# Editing a nanobody against a bacterial PIN domain protein

The starting design is a 118-residue nanobody that sits across helices and neighboring loops of a bacterial PIN domain-containing protein. All structures and outcomes here are computed predictions, plausible but untested by experiment.

Target: MYIDTSCLFAFYIYETNSNHVDELINKSPDVFISRLTLIEMLSSLKKRARMNEISNSSVKKIYALFKDHISIGIFQVLDLDSLVFSNAEILLSSTSTPLRTLDALHLAVASENNLKIFTFDKTLIKAAKELQIGTLD

Starting nanobody: QVQLVESGGGLVQAGGSLRLSCAASGSTISDYNMGWYRQAPGKQRDFLAVITSGGRTYYADSVKGRFTISRDNAKNTAYLQMNSLKVEDTAVYYCAAYRVGLGLVIYWGQGTQVTVSS

Co-folded model of the target and the binder:
């Protein structure tokens, strides 16, 4: 399965869905993210620190653990190639759902790799269903 | 509130084996992911292995096939079986425990020295 940054964030920072994310990751044989996800994760952590919700020290610790988890294969990182960008253009052109640029790239990565997407983003779920990209609950 | 104590380190010849233990107290480890790290002098800490609360195992490429992580929740203990040891495996080995989604508090042991002689 392919997970987006909203799910990944809940794996490290407690929120309502954290237990569901933990269970899903432990049951799934292979969990995929992309190079885009690495940047979004760091951006989200730094945003929380700018809002004084976590410390700058916590940003470093959480991001280091995330990189550790990648290094041993808990998360498998997919690259974004030219086909992913071309597919993202097609997906944006084909949907009536208001997708952001980054969301279209996530859908394109999942679609190109034949992966179901797991996300808490309702707009992304709606677009995935409209575009016949598999989703998980 | 989890306290971790590593044991089983020592001096071993290259090609030998050691089994490290990580005994936990203060809480049961059944809900924790248990990991092993090592740090050689002058180097950054390396992440070696994790066993999840659900029992799934993951390994760094440098130790795959030589090291095996395990847990015994009844004994509140995690293990690292180290086979085919190399001089490059010489380091202080640390056990770590953490739960997903709870502010990501990582508990660390004090470490145990492993020295591999040629």
């Amino acid at each position: 399965m392919y997970i987006d940054t909203s799910c990944l964030f809940a794996f490290y920072i407690y929120e309502t869905n954290s237990n569901h994310v933990d269970e899903l990751i432990n049951k799934s044989p292979d969990v995929f993210i992309s190079r885009l996800t690495l940047i979004e994760m760091l951006s989200s952590l730094k945003k929380r620190a700018r809002m004084n919700e976590i410390s700058n020290s916590s940003v470093k610790k959480i991001y280091a653990l995330f990189k550790d988890h990648i290094s041993i294969g808990i998360f498998q990182v997919l690259d974004l190639d030219s086909l992913v960008f071309s597919n993202a253009e097609i997906l944006l052109s084909s949907t009536s759902t208001p997708l952001r640029t980054l969301d279209a790239l996530h859908l394109a990565v999942a679609s190109e790799n034949n992966l179901k997407i797991f996300t808490f983003d309702k707009t992304l779920i709606k677009a995935a269903k409209e575009l016949q990209i598999g989703t998980l609950d | 509130q989890v306290q971790l104590v590593e044991s089983g380190g020592g001096l071993v010849q290259a090609g030998g084996s050691l089994r490290l233990s990580c005994a936990a107290s203060g809480s049961t480890i059944s809900d924790y992911n248990m990991g092993w790290y090592r740090q050689a002098p002058g180097k950054q800490r390396d992440f070696l292995a994790v066993i999840t609360s659900g029992g799934r195992t993951y390994y760094a490429d440098s130790v795959k096939g030589r090291f095996t992580i395990s847990r015994d929740n009844a004994k509140n203990t995690a293990y690292l079986q180290m086979n085919s040891l190399k001089v490059e495996d010489t380091a202080v080995y640390y056990c770590a425990a953490y739960r997903v989604g709870l502010g990501l508090v990582i508990y660390w042991g004090q470490g145990t020295q492993v020295t591999v002689s040629s």

Numbering runs sequentially along each chain, without an antibody scheme. The nanobody's CDR2 loop spans the target from Asn26 and Pro29 to Ile72 and Ile74. CDR3 reaches the region around target Phe11 and the helical face bearing Ile62, Leu65 and His69. From the framework, Tyr37 hydrogen-bonds to target Asp68, and Phe47 rests against Asp68 and Ile72.

## Step 1: Thr52Ser + Leu104Thr

Binder Thr52 hydrogen-bonds to target Asn26, while Leu104 lies against target Ile62 and Leu65. Predicted binding is greatly reduced, and the variant has no reliable placement. Small, polar threonine may suit that hydrophobic patch poorly, but either edit could be responsible.

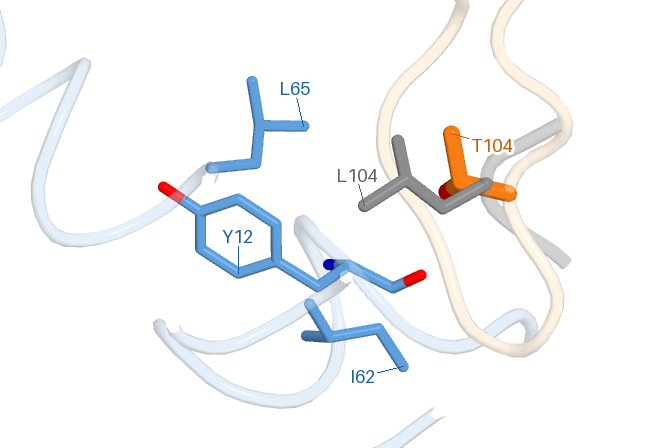
Leu104Thr beside target Tyr12, Ile62 and Leu65, with the old side chain gray, the new one orange and target residues blue. The close-ups each come from a single predicted structure, whose polar contacts are dashed; the text counts only contacts that most of the models share.

## Step 2: Arg56Gly

Arg56 in CDR2 hydrogen-bonds to the backbone of target Ser28 and Pro29 and leans on the proline. Glycine comes out behind in the prediction. Its pose is uncertain, but without a side chain it presumably cannot reach those backbone groups.

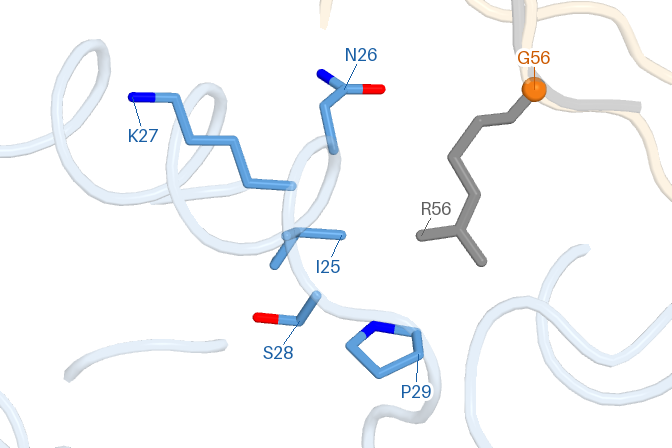
Arg56Gly beside the target stretch from Ile25 to Pro29.

## Step 3: Gly101Phe

Gly101 in CDR3 makes backbone-to-backbone hydrogen bonds with target Phe11 and Tyr14. With phenylalanine, predicted binding falls sharply and no dependable pose emerges. The ring may disturb this close approach without offering enough in return.

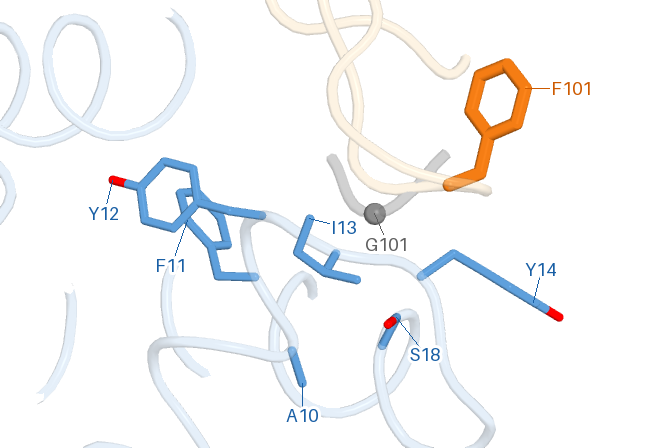
Gly101Phe near target Phe11, Tyr12, Tyr14 and Ser18.

## Step 4: Tyr59Phe

Binder Tyr59 only grazes target Ile72. Predicted binding is essentially unchanged. Phenylalanine makes the same glancing contact, suggesting that the hydroxyl matters little here, and the edit is not kept.

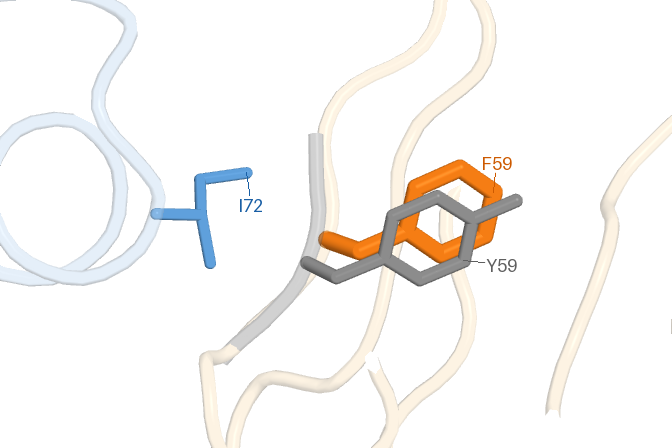
Tyr59Phe near target Ile72.

## Step 5: Arg56Thr

Threonine replaces the arginine that bonds to the backbone of target Ser28 and Pro29. The variant comes out far behind in the prediction, with no trustworthy placement. Threonine can donate a hydrogen bond but is probably too short to stand in for arginine.

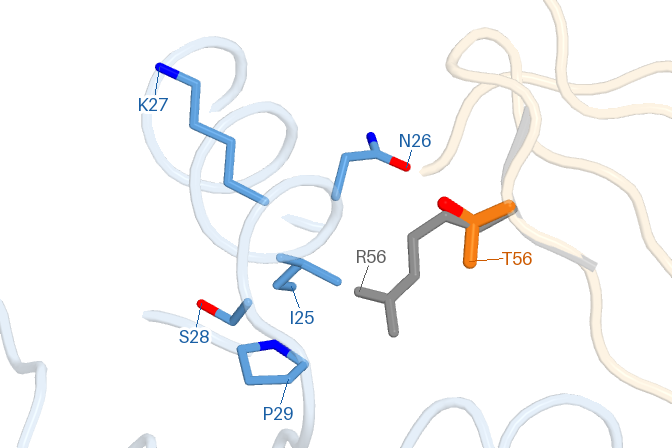
Arg56Thr beside target Asn26, Ser28 and Pro29.

## Step 6: Gly101Tyr

Tyrosine replaces the glycine paired with the backbone of target Phe11 and Tyr14. Predicted binding is improved, and this becomes the running best.

Tyr101 nestles against target Tyr12, Ile13, Tyr14, Ser18, Asn19 and Asp22, and hydrogen-bonds to Asn19. Binder Val100 trades contact with target Asp22 for Tyr12, and binder Thr52 loses its bond to Asn26. Since phenylalanine fares so poorly, the hydroxyl likely makes the difference, giving the ring a polar anchor.

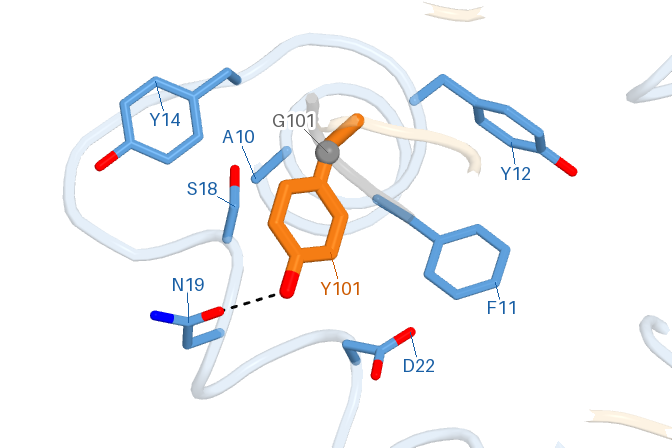
Gly101Tyr among target Tyr12, Tyr14, Ser18, Asn19 and Asp22.

## Step 7: Leu102His

Leu102 in CDR3 rests on target Tyr14. Histidine leaves predicted binding about level and is not carried forward. It makes no lasting target contact, so the leucine's contact appears dispensable.

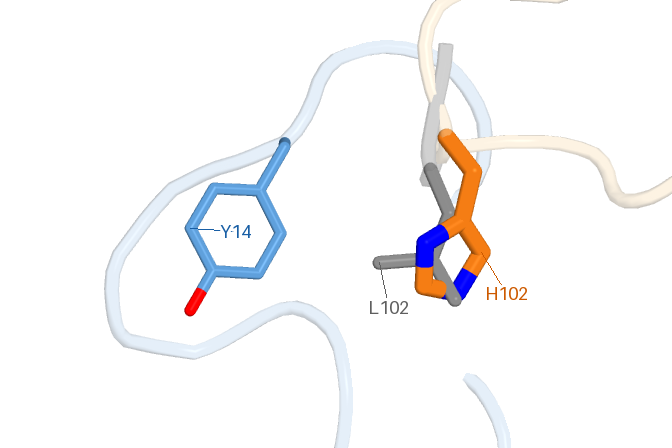
Leu102His near target Tyr14.

## Step 8: Arg56Met + Tyr58Val

Binder Arg56 now bonds to the backbone of target Asn26 as well as Ser28 and Pro29, while Tyr58 covers target Ile72, Gly73 and Ile74. The pair greatly reduces predicted binding and leaves the pose unresolved. Methionine cannot donate arginine's hydrogen bonds, and valine offers less surface than a ring; both losses may contribute.

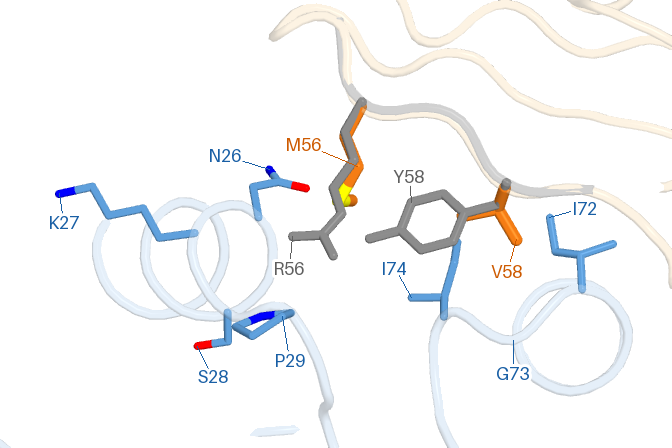
Arg56Met + Tyr58Val beside target Asn26 to Pro29 and Ile72 to Ile74.

## Step 9: Tyr101Lys + Leu104Arg

Binder Tyr101 lies by target Tyr14 and bonds to Asn19, while Leu104 meets target Ile62 and Leu65. The prediction puts this variant far behind, without a clear placement. Losing the ring could be costly, as could putting a charge against hydrophobic residues, but the effects are not separated.

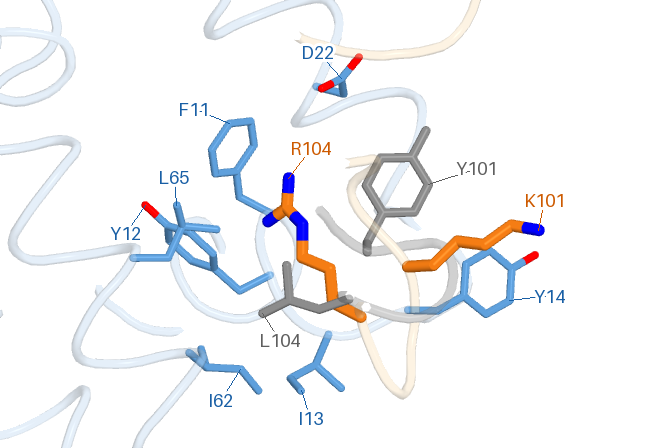
Tyr101Lys + Leu104Arg near target Tyr14, Asp22, Ile62 and Leu65.

## Step 10: Val50Ile + Tyr58Asn

Binder Val50 and Tyr58 both touch target Ile72, with the tyrosine extending over Gly73 and Ile74. Predicted binding is much reduced, and the new contacts are uncertain. As in step 8, removing the ring at 58 is a plausible cause, though the larger isoleucine might also crowd the site.

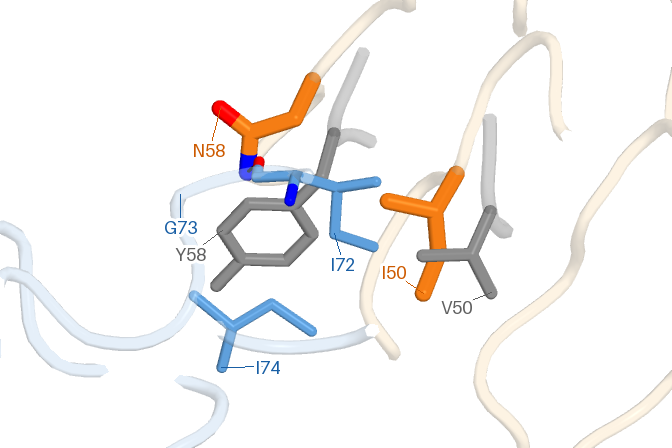
Val50Ile + Tyr58Asn beside target Ile72, Gly73 and Ile74.

## Step 11: Gly54Tyr

Gly54 in CDR2 has no consistent contact with the target. Tyrosine comes out ahead in the prediction and joins Tyr101 in the running best.

The new side chain lies against target Asp22, Glu23 and Asn26 and hydrogen-bonds to Asp22. Binder Thr52 also regains its bond to Asn26. The gain probably comes from covering more of this polar helix with a ring that can also hydrogen-bond.

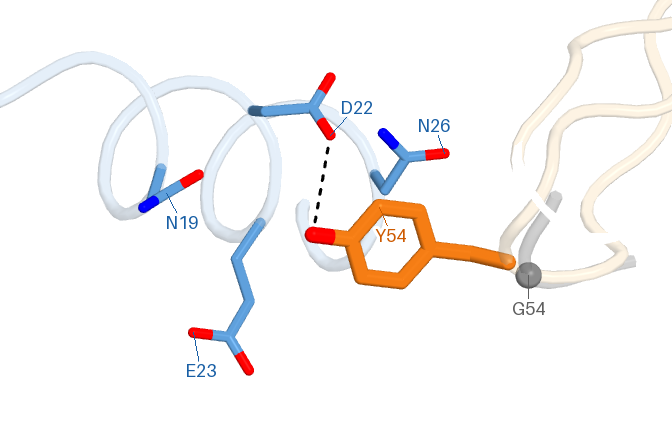
Gly54Tyr beside target Asn19, Asp22, Glu23 and Asn26.

## Step 12: Tyr54Ile + Tyr101Asp

Both binder tyrosines touch target Asp22, with Tyr54 bonding to it and Tyr101 to Asn19 and the Tyr14 backbone. Replacing them reduces predicted binding steeply, leaving no convincing pose. The likely cost is the loss of two broad contacts along one helix.

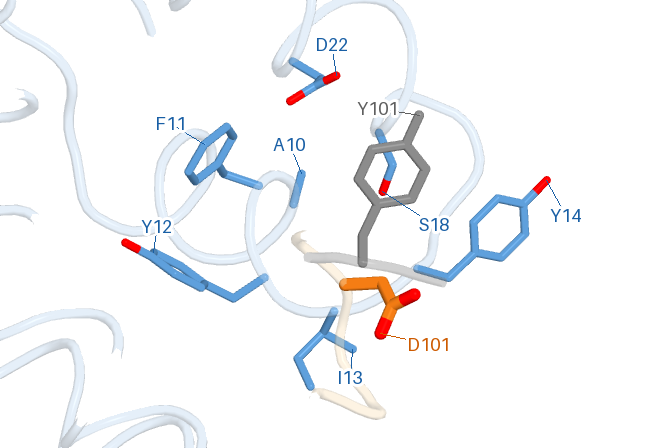
Tyr101Asp, one edit of the pair, near target Phe11, Tyr14 and Asp22.

## Step 13: Tyr101Asp

Here aspartate replaces Tyr101, the partner of target Tyr14 and Asn19, while binder Tyr54 stays. The variant comes out behind in the prediction. Asp101 only brushes target Phe11, Tyr14 and Asn19, and Tyr54 loses its bond to Asp22. Aspartate is probably too short and may be repelled by Asp22. The larger drop in step 12 suggests that Tyr54Ile adds harm there.

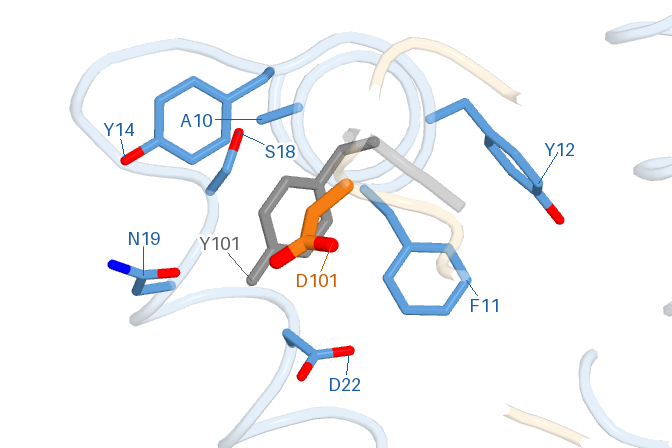
Tyr101Asp near target Phe11, Tyr14, Asn19 and Asp22.

## Step 14: Tyr98Phe

Tyr98 in CDR3 presses against target Leu65 and His69 and hydrogen-bonds to the histidine. Predicted binding is greatly reduced, and the nanobody cannot be placed reliably. Only a hydroxyl is removed, which points to the His69 bond as an important anchor.

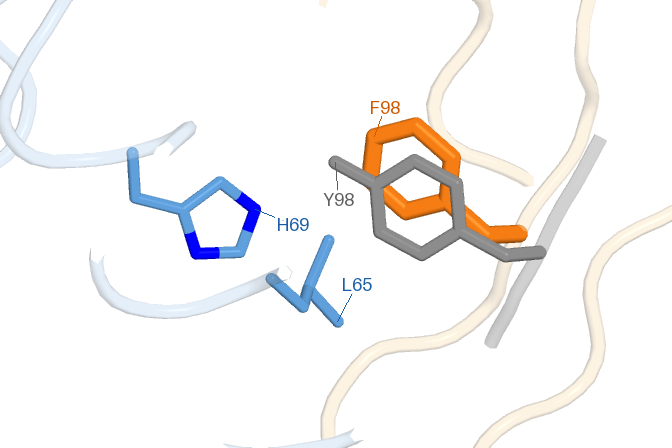
Tyr98Phe beside target Leu65 and His69.

## Step 15: Tyr58Phe + Leu104Ile

Binder Tyr58 covers target Ile72 to Ile74, and Leu104 now touches target Lys61, Ile62 and Leu65. Together the edits improve predicted binding, and both are kept.

Phe58 retains the same partners, while Ile104 exchanges Lys61 for target Tyr12. Binder Val100 loses its Tyr12 contact, and Thr52 settles against target Asn26. Both edits preserve hydrophobic bulk and may refine the fit, but neither can be credited alone.

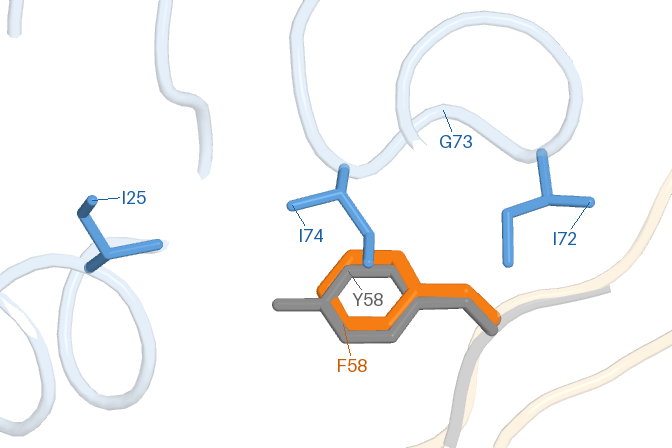
Tyr58Phe beside target Ile25, Ile72, Gly73 and Ile74.

## What this target wants from a binder

The best design carries Gly54Tyr + Tyr58Phe + Gly101Tyr + Leu104Ile. It comes out far ahead of the start in the prediction, with a confidently modelled interface.

Its sequence: QVQLVESGGGLVQAGGSLRLSCAASGSTISDYNMGWYRQAPGKQRDFLAVITSYGRTFYADSVKGRFTISRDNAKNTAYLQMNSLKVEDTAVYYCAAYRVYLGIVIYWGQGTQVTVSS

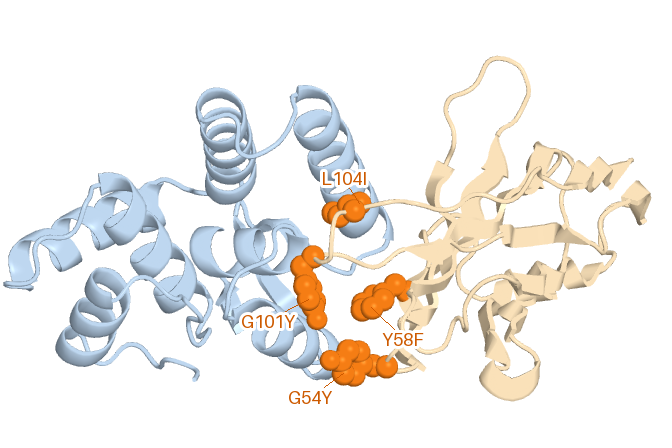
The whole complex, with the target pale blue, the binder pale orange and side chains that differ from the start as orange spheres.

The predictions favor tyrosine where a ring meets polar partners: at binder position 98 for target His69, at 101 for Asn19, and at 54 against Glu23 and Asn26, although Tyr54's bond to Asp22 is absent from the best design. They also favor arginine at 56 to reach the target backbone.

For the hydrophobic patches, they favor an aromatic ring at 58 over target Ile72 to Ile74, together with a branched, nonpolar residue at 104 against Ile62 and Leu65. Binder Tyr37, Phe47, Val50, Thr52 and Val100 complete the interface, while positions 59 and 102 tolerate the edits tried.

The predictions argue against shortening Arg56, omitting the hydroxyl at 98 or 101, or placing aspartate at 101. Small residues at 58 and polar or charged ones at 104 also look unfavorable, though that evidence comes only from paired edits.